Changes to a nanobody designed against a fungal CFEM domain protein

The target is a CFEM domain-containing protein from Sordariomycetes, possibly a single domain of it. Its site spans helices and loops, combining aromatic and aliphatic side chains with threonines and acidic residues.

Target sequence: MQSNHLMIALLATLVAAQDLSGLPACSAQCFTTALPKSKCADTTDFHCLCASKAFIDDVKKCAVKACKTKEQDITLDWARNECHDAGVGI

Starting nanobody sequence: QVQLQESGGGLVQPGGSLRLSCAASGSISSSRMIGWYRQAPGKQRELVAAILGGVILLYADSVKGRFTISRDNAKNTVYLQMNSLKPEDTAVYYCTAIPKGGFPRYWGQGTQVTVSS

Here is the predicted structure of the unmutated complex.
């Protein structure tokens, strides 16, 4: 009960349809699937998420498996920008 | 500062539906997070649904399949559609946002949802 029953698969198509974010659809699930690795009490706290090496590494590994090379680079740049805005360099 | 105002709460029978709205004074399209938390009496505030980074949708396990978060950027408003409501959903629902740039989290005043047979 403490894990990851997020509705990731059902929502991934909504993320792809609203491609105004710049995040490739192939990697959106990577973030939600990695959330338990962060051990953050508030899973909406980007400062905590970005400071978690386990979370960031899991997102990277997931993107390598789920995305083509160009989309992998876009995903990493997206994460780097969001983490920078949250005050954490990755 | 961002101001958040919730509306749409009320009393509803089990199985019923409500749509909560959260109007924001600042642009929500630039928020790191915007979403809904709830707090029942004697319990800790818990995540209900959120939009992270403008695009990543999160739901608590207890509401998946019943609740849908959405937003209307032109109206600067976030919605929570709540269907198939249960007595366990009774709580004060708070809209919350974290703007980009690491500024503090903002909370609305809350709206009461009561699901009673």

Numbering is sequential along each chain, without an antibody scheme. Initially, the binder's CDR2 meets target Leu23, Phe31, Leu35, Thr44, Phe46 and Trp78, while binder Tyr37 and Arg105 make polar contacts with target Asp42 and Thr44. All structures and binding outcomes here come from computation, and none is measured. Each design is made from, and compared with, the best so far, called the parent.

1. R32A, in CDR1, weakens predicted binding. Binder Arg32 lies against target Phe46 in the parent, whereas the alanine design has no reliable placement. The long side chain probably covers the aromatic ring in a way a methyl group cannot. The change is dropped.

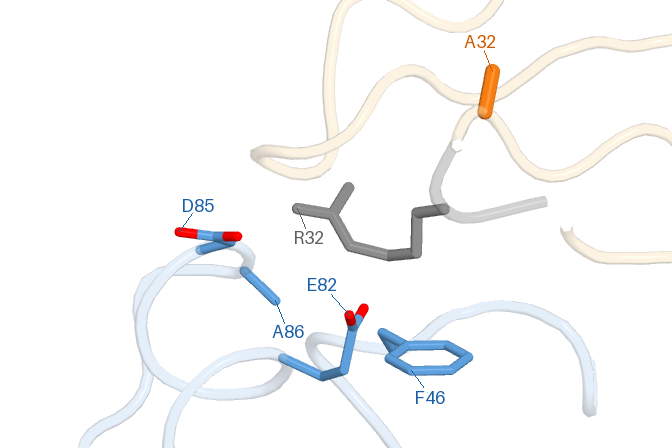
R32A overlaid on the parent's pose near target Phe46, Glu82, Asp85 and Ala86, with the old side chain gray, the new one orange and target residues blue. Only one of the repeated predictions is pictured each time, with dashes for its possible hydrogen bonds; the text follows the consensus of the predictions, so the two can differ.

2. With G53F/V55I/L57I/L58I, all in CDR2, computed binding stays about level. Binder Phe53 presses against target Phe46, Trp78 and Glu82, which glycine only grazes, and in a shifted pose binder Arg32 gains a salt bridge to target Asp85. However, binder position 58 loosens from target Leu35, and binder Ile56 leaves target Leu23. Gains and losses may cancel, and the parent stays.

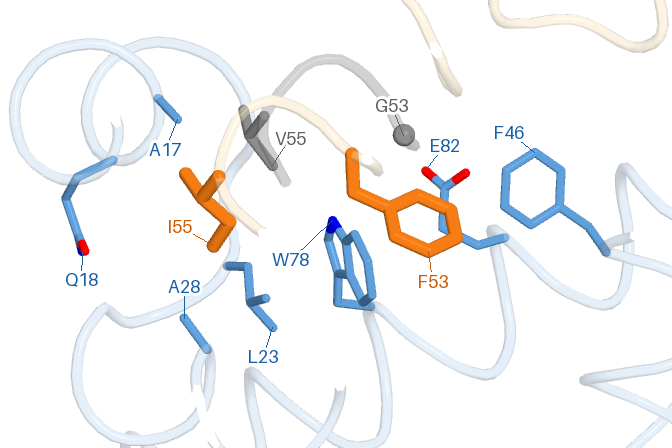
V55I and G53F with target Ala17, Leu23, Phe46, Trp78 and Glu82.

3. F103Y, in CDR3, leaves predicted binding essentially unchanged. Binder Phe103 has no lasting contact, while the tyrosine rests against target His47. This peripheral contact apparently adds little, and the change is not kept.

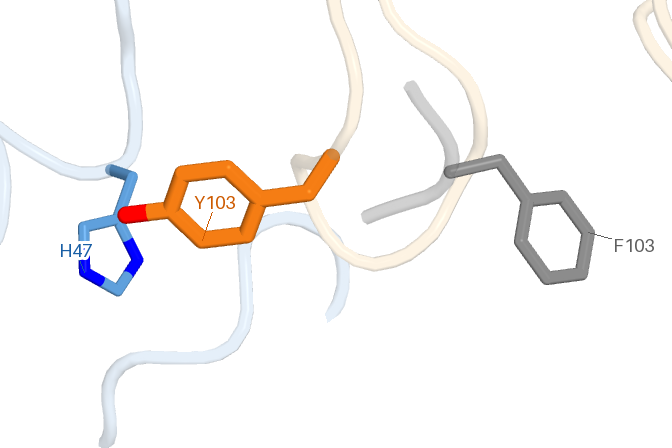
F103Y beside target His47.

4. Computed binding goes down with R32K/L52F/I56L/I98N. In the parent, binder Arg32 and Leu52 cover target Phe46, binder Ile56 meets target Leu23, Phe31 and Trp78, and binder Ile98 skims target Thr44. The design finds no dependable pose and is dropped. Reshaping this largely nonpolar surface may spoil its fit, but no single change can be blamed.

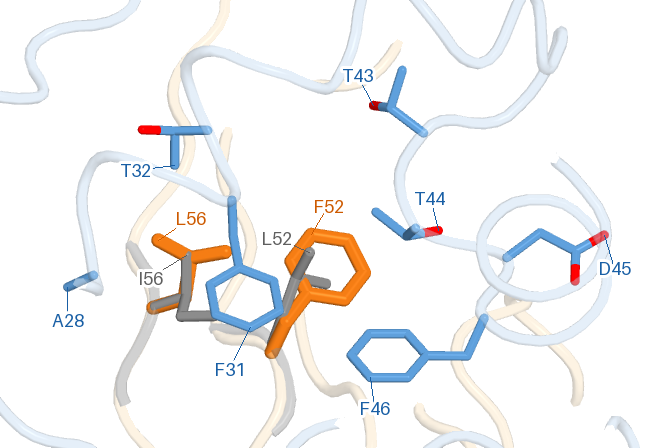
I56L and L52F overlaid on the parent's pose near target Phe31, Thr32, Thr44 and Phe46.

5. Predicted binding is weaker for L52D/I56L. Binder Leu52 sits against target Thr44 and Phe46, where burying an aspartate's charge would probably be costly. Leucine at binder position 56 also alters the branching beside target Phe31 and Trp78, so either change could matter. The design's placement is uncertain, and the parent remains.

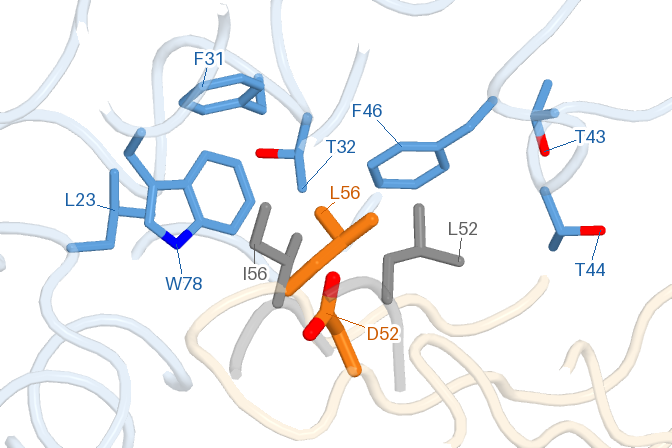
I56L and L52D superposed on the parent's pose near target Phe31, Thr44, Phe46 and Trp78.

6. The CDR3 pair I98F/R105G lowers computed binding. Binder Arg105 forms a salt bridge with target Asp42 and a hydrogen bond with target Thr44, which binder Ile98 brushes. Glycine removes the charge and phenylalanine adds bulk, and either might explain the lack of a settled pose. Neither is kept.

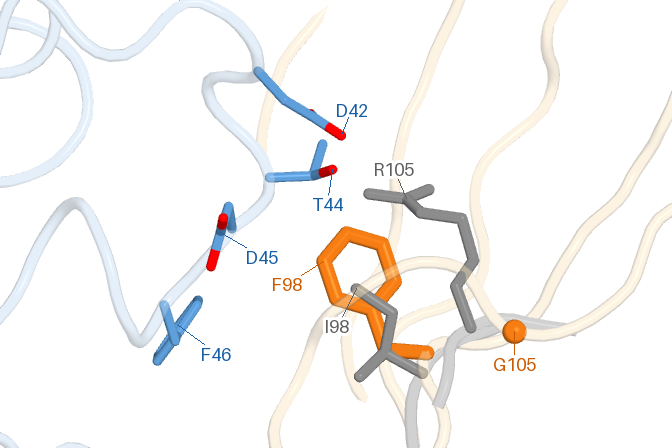
R105G and I98F overlaid on the parent's pose near target Asp42, Thr44, Asp45 and Phe46.

7. I56Y gives weaker predicted binding. Binder Ile56 nestles among target Leu23, Phe31 and Trp78, but the tyrosine design cannot be placed reliably. A larger ring with a polar tip probably fits this hydrophobic patch poorly, and isoleucine stays.

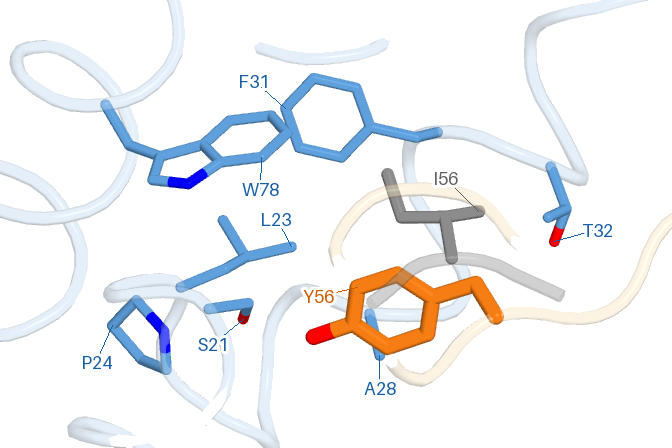
I56Y with target Leu23, Phe31, Thr32 and Trp78.

8. With L52I/G53V/L58A/P104G, computed binding goes up greatly. Binder Ile52 keeps the contacts with target Thr44 and Phe46, and binder Val53 settles against target Phe46 and Trp78, which glycine scarcely reaches. Binder Ala58 retains only light contact with target Leu35, and binder position 104 has no stable contact before or after. As the pose shifts, binder Arg32 gains a salt bridge to target Asp85, binder Ile56 trades target Leu23 for Leu35 and Phe46, and binder Arg105 loses its hydrogen bond to target Thr44. Fuller coverage of the aromatic patch plausibly helps, though no change is isolated. All four pass into the new parent.

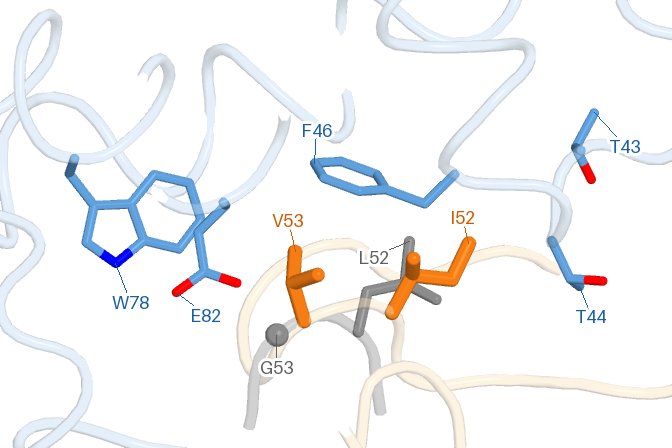
L52I and G53V with target Thr44, Phe46, Trp78 and Glu82.

9. V55I/L57I/A58I/K100R makes predicted binding much weaker. In the parent, binder Val55 contacts target Leu23 and Trp78, the binder's Leu57 backbone hydrogen-bonds to target Thr32, and binder Lys100 pairs with target Glu82. The design has no trustworthy pose and is dropped. Although each change preserves chemical class, added bulk at binder positions 55, 58 and 100 may upset a close fit.

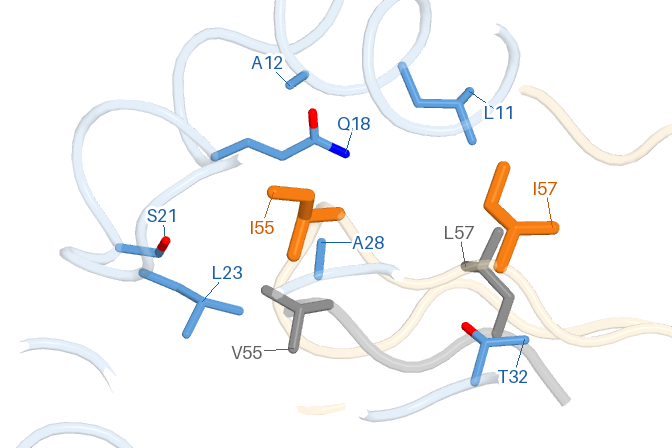
V55I and L57I with target Gln18, Leu23, Ala28 and Thr32.

10. S31F, in CDR1, strengthens predicted binding. Neither serine nor phenylalanine at this binder position holds a target contact. Elsewhere, the backbones of binder Gly54 and Val55 gain hydrogen bonds to target Asp19 and Gln18, respectively, and the valine also reaches target Phe31. The effect seems indirect, by a route the contacts do not reveal. This design becomes the parent.

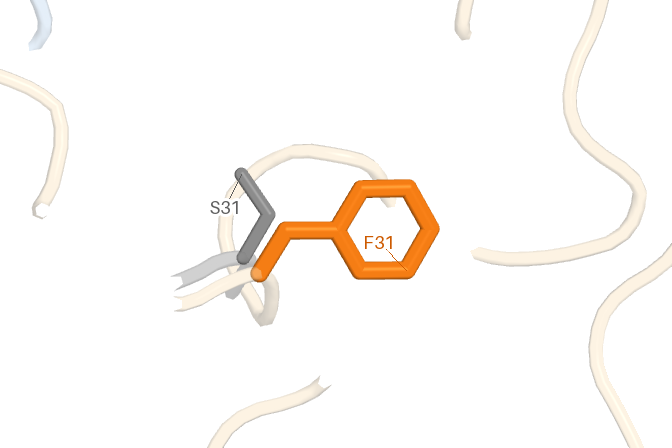
S31F, with no target residue near enough to draw.

11. For G54P/L57M, computed binding goes down sharply. Binder Pro54 loses glycine's backbone hydrogen bond to target Asp19, while binder Met57 preserves the one to target Thr32. Binder Val55 also parts from target Gln18 and Phe31, and binder Arg71 from target Ala16. Proline, rigid and lacking an amide hydrogen, may distort the turn, although methionine could contribute. Both are discarded.

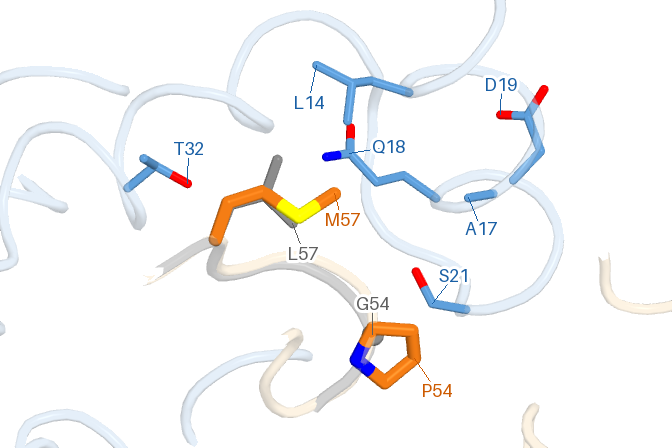
L57M and G54P with target Ala17, Gln18, Asp19 and Thr32.

12. Predicted binding is far weaker with A50Q/I52T. Binder Ala50 lies just within reach of target Thr44, and binder Ile52 covers target Thr44 and Phe46. Glutamine may crowd this spot, while threonine offers less nonpolar surface. No clear pose emerges, and the parent stands.

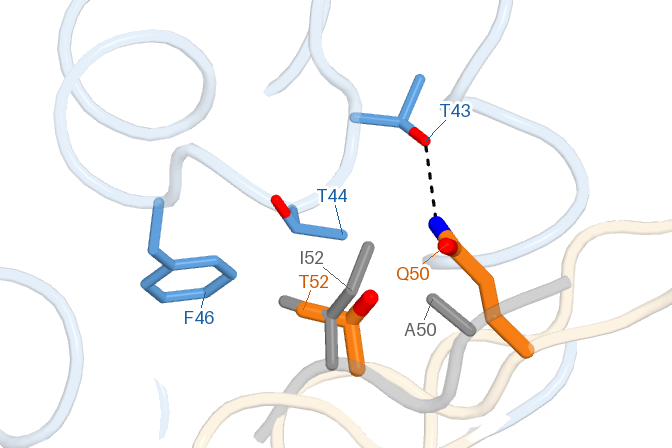
I52T and A50Q with target Thr43, Thr44 and Phe46.

13. V55K/I56Y/L57N/G101D brings a large fall in computed binding. Binder Val55 and Ile56 together cover target Leu20, Leu23, Phe31, Leu35, Phe46 and Trp78, and the binder's Gly101 backbone hydrogen-bonds to target Asp85. Polar groups on that hydrophobic surface, and one acid near another, are probably unfavorable. The design lacks a dependable placement and is set aside.

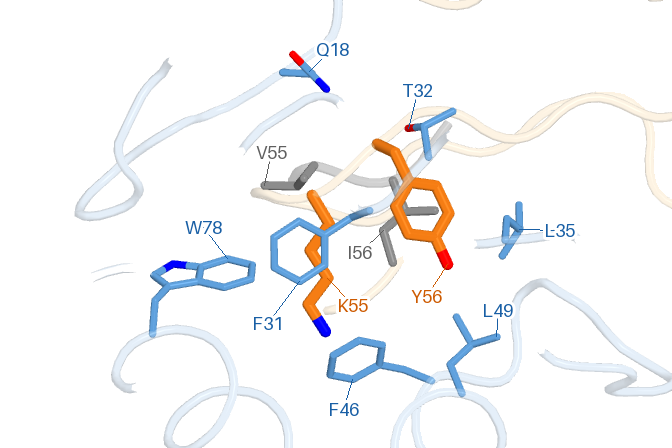
V55K and I56Y overlaid on the parent's pose near target Phe31, Leu35, Phe46 and Trp78.

14. Computed binding goes up with Y59Q/I98V. Neither binder position, in CDR2 and CDR3 respectively, touches the target consistently before or after. Binder Met33 gains a contact with target Thr44, which may reflect local repacking, but the contacts explain little more. Both changes are carried forward.

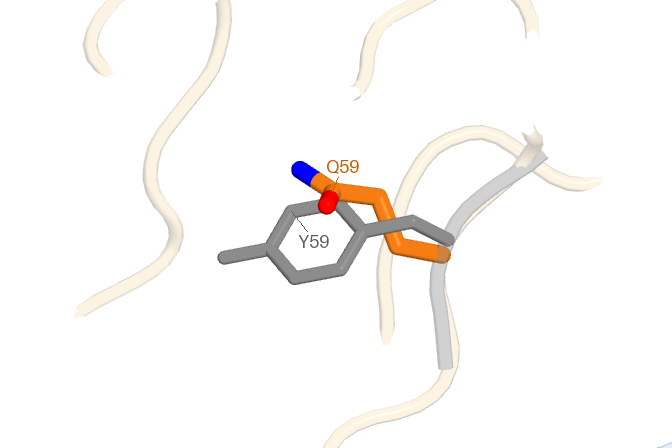
Y59Q, with no target residue close enough to show.

15. V53F weakens predicted binding considerably. Binder Val53 spans target Phe46 and Trp78, whereas phenylalanine meets target Ser21, Trp78 and Glu82. The pose moves, and binder Arg32 loses target Phe46 along with its salt bridge and hydrogen bond to target Asp85. Though tolerated in design 2, where it replaces glycine among different neighbors, the ring seems too bulky for this arrangement. Valine stays.

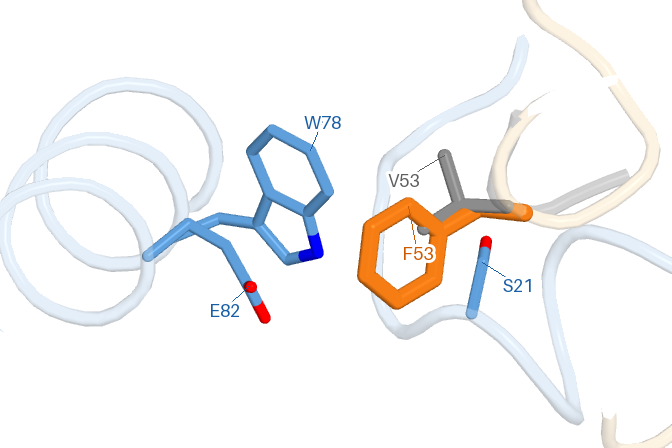
V53F with target Ser21, Trp78 and Glu82, the parent overlaid on the new pose.

16. With L57P/A58F/K100N/G101N, predicted binding is much weaker. Proline could disrupt the backbone hydrogen bond to target Thr32, and phenylalanine could crowd target Leu35, Thr43 and Thr44. The asparagines remove the charge that pairs with target Glu82 and may disturb the backbone bond to target Asp85. Without a reliable pose these causes remain unresolved, and the parent is retained.

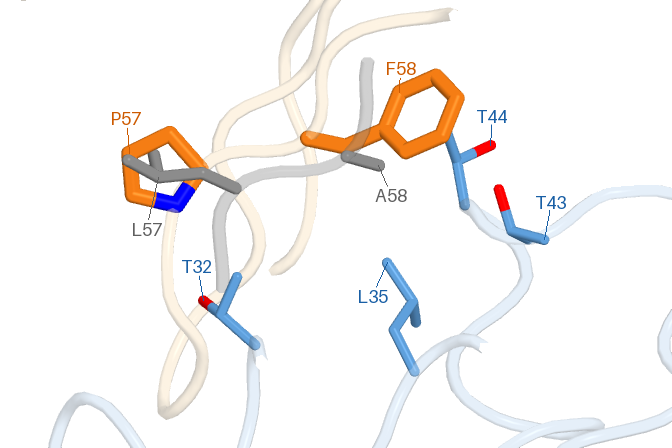
A58F and L57P superposed on the parent's pose near target Thr32, Leu35, Thr43 and Thr44.

The best overall is design 14, carrying S31F/L52I/G53V/L58A/Y59Q/I98V/P104G. Its interface is modelled with confidence, and its predicted binding is far stronger than the starting nanobody's.

Final sequence: QVQLQESGGGLVQPGGSLRLSCAASGSISSFRMIGWYRQAPGKQRELVAAIIVGVILAQADSVKGRFTISRDNAKNTVYLQMNSLKPEDTAVYYCTAVPKGGFGRYWGQGTQVTVSS

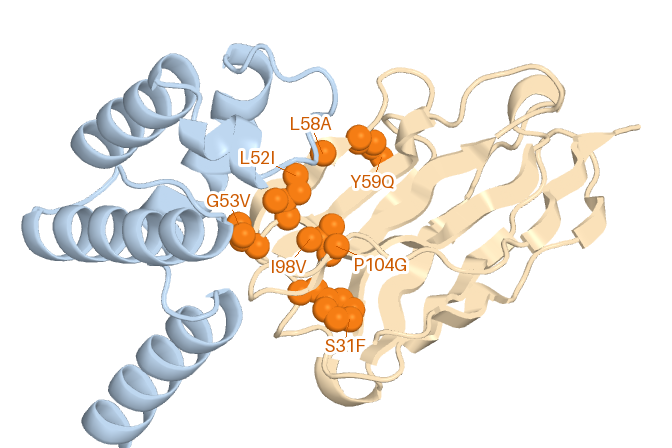
The whole final complex, with the target pale blue, the binder pale orange and side chains that differ from the start as orange spheres.

For this target, the predictions favor compact, branched hydrophobic side chains in CDR2: binder Ile52, Val53, Val55 and Ile56, covering the patch around target Phe31, Phe46 and Trp78. They favor positive charges around it, with binder Arg32, Lys100 and Arg105 facing target Asp85, Glu82 and Asp42, respectively, and binder Arg32 also covering target Phe46. Binder Tyr37 hydrogen-bonds to target Asp42 and Thr44, and the backbones of binder Leu57 and Gly101 to target Thr32 and Asp85.

On the binder, single changes argue against alanine at 32, tyrosine at 56 and phenylalanine in place of Val53. Combined changes suggest, less firmly, keeping 50 and 58 small, retaining the CDR3 positive charges, and avoiding polar residues at 52 and 55 or proline at 54 and 57.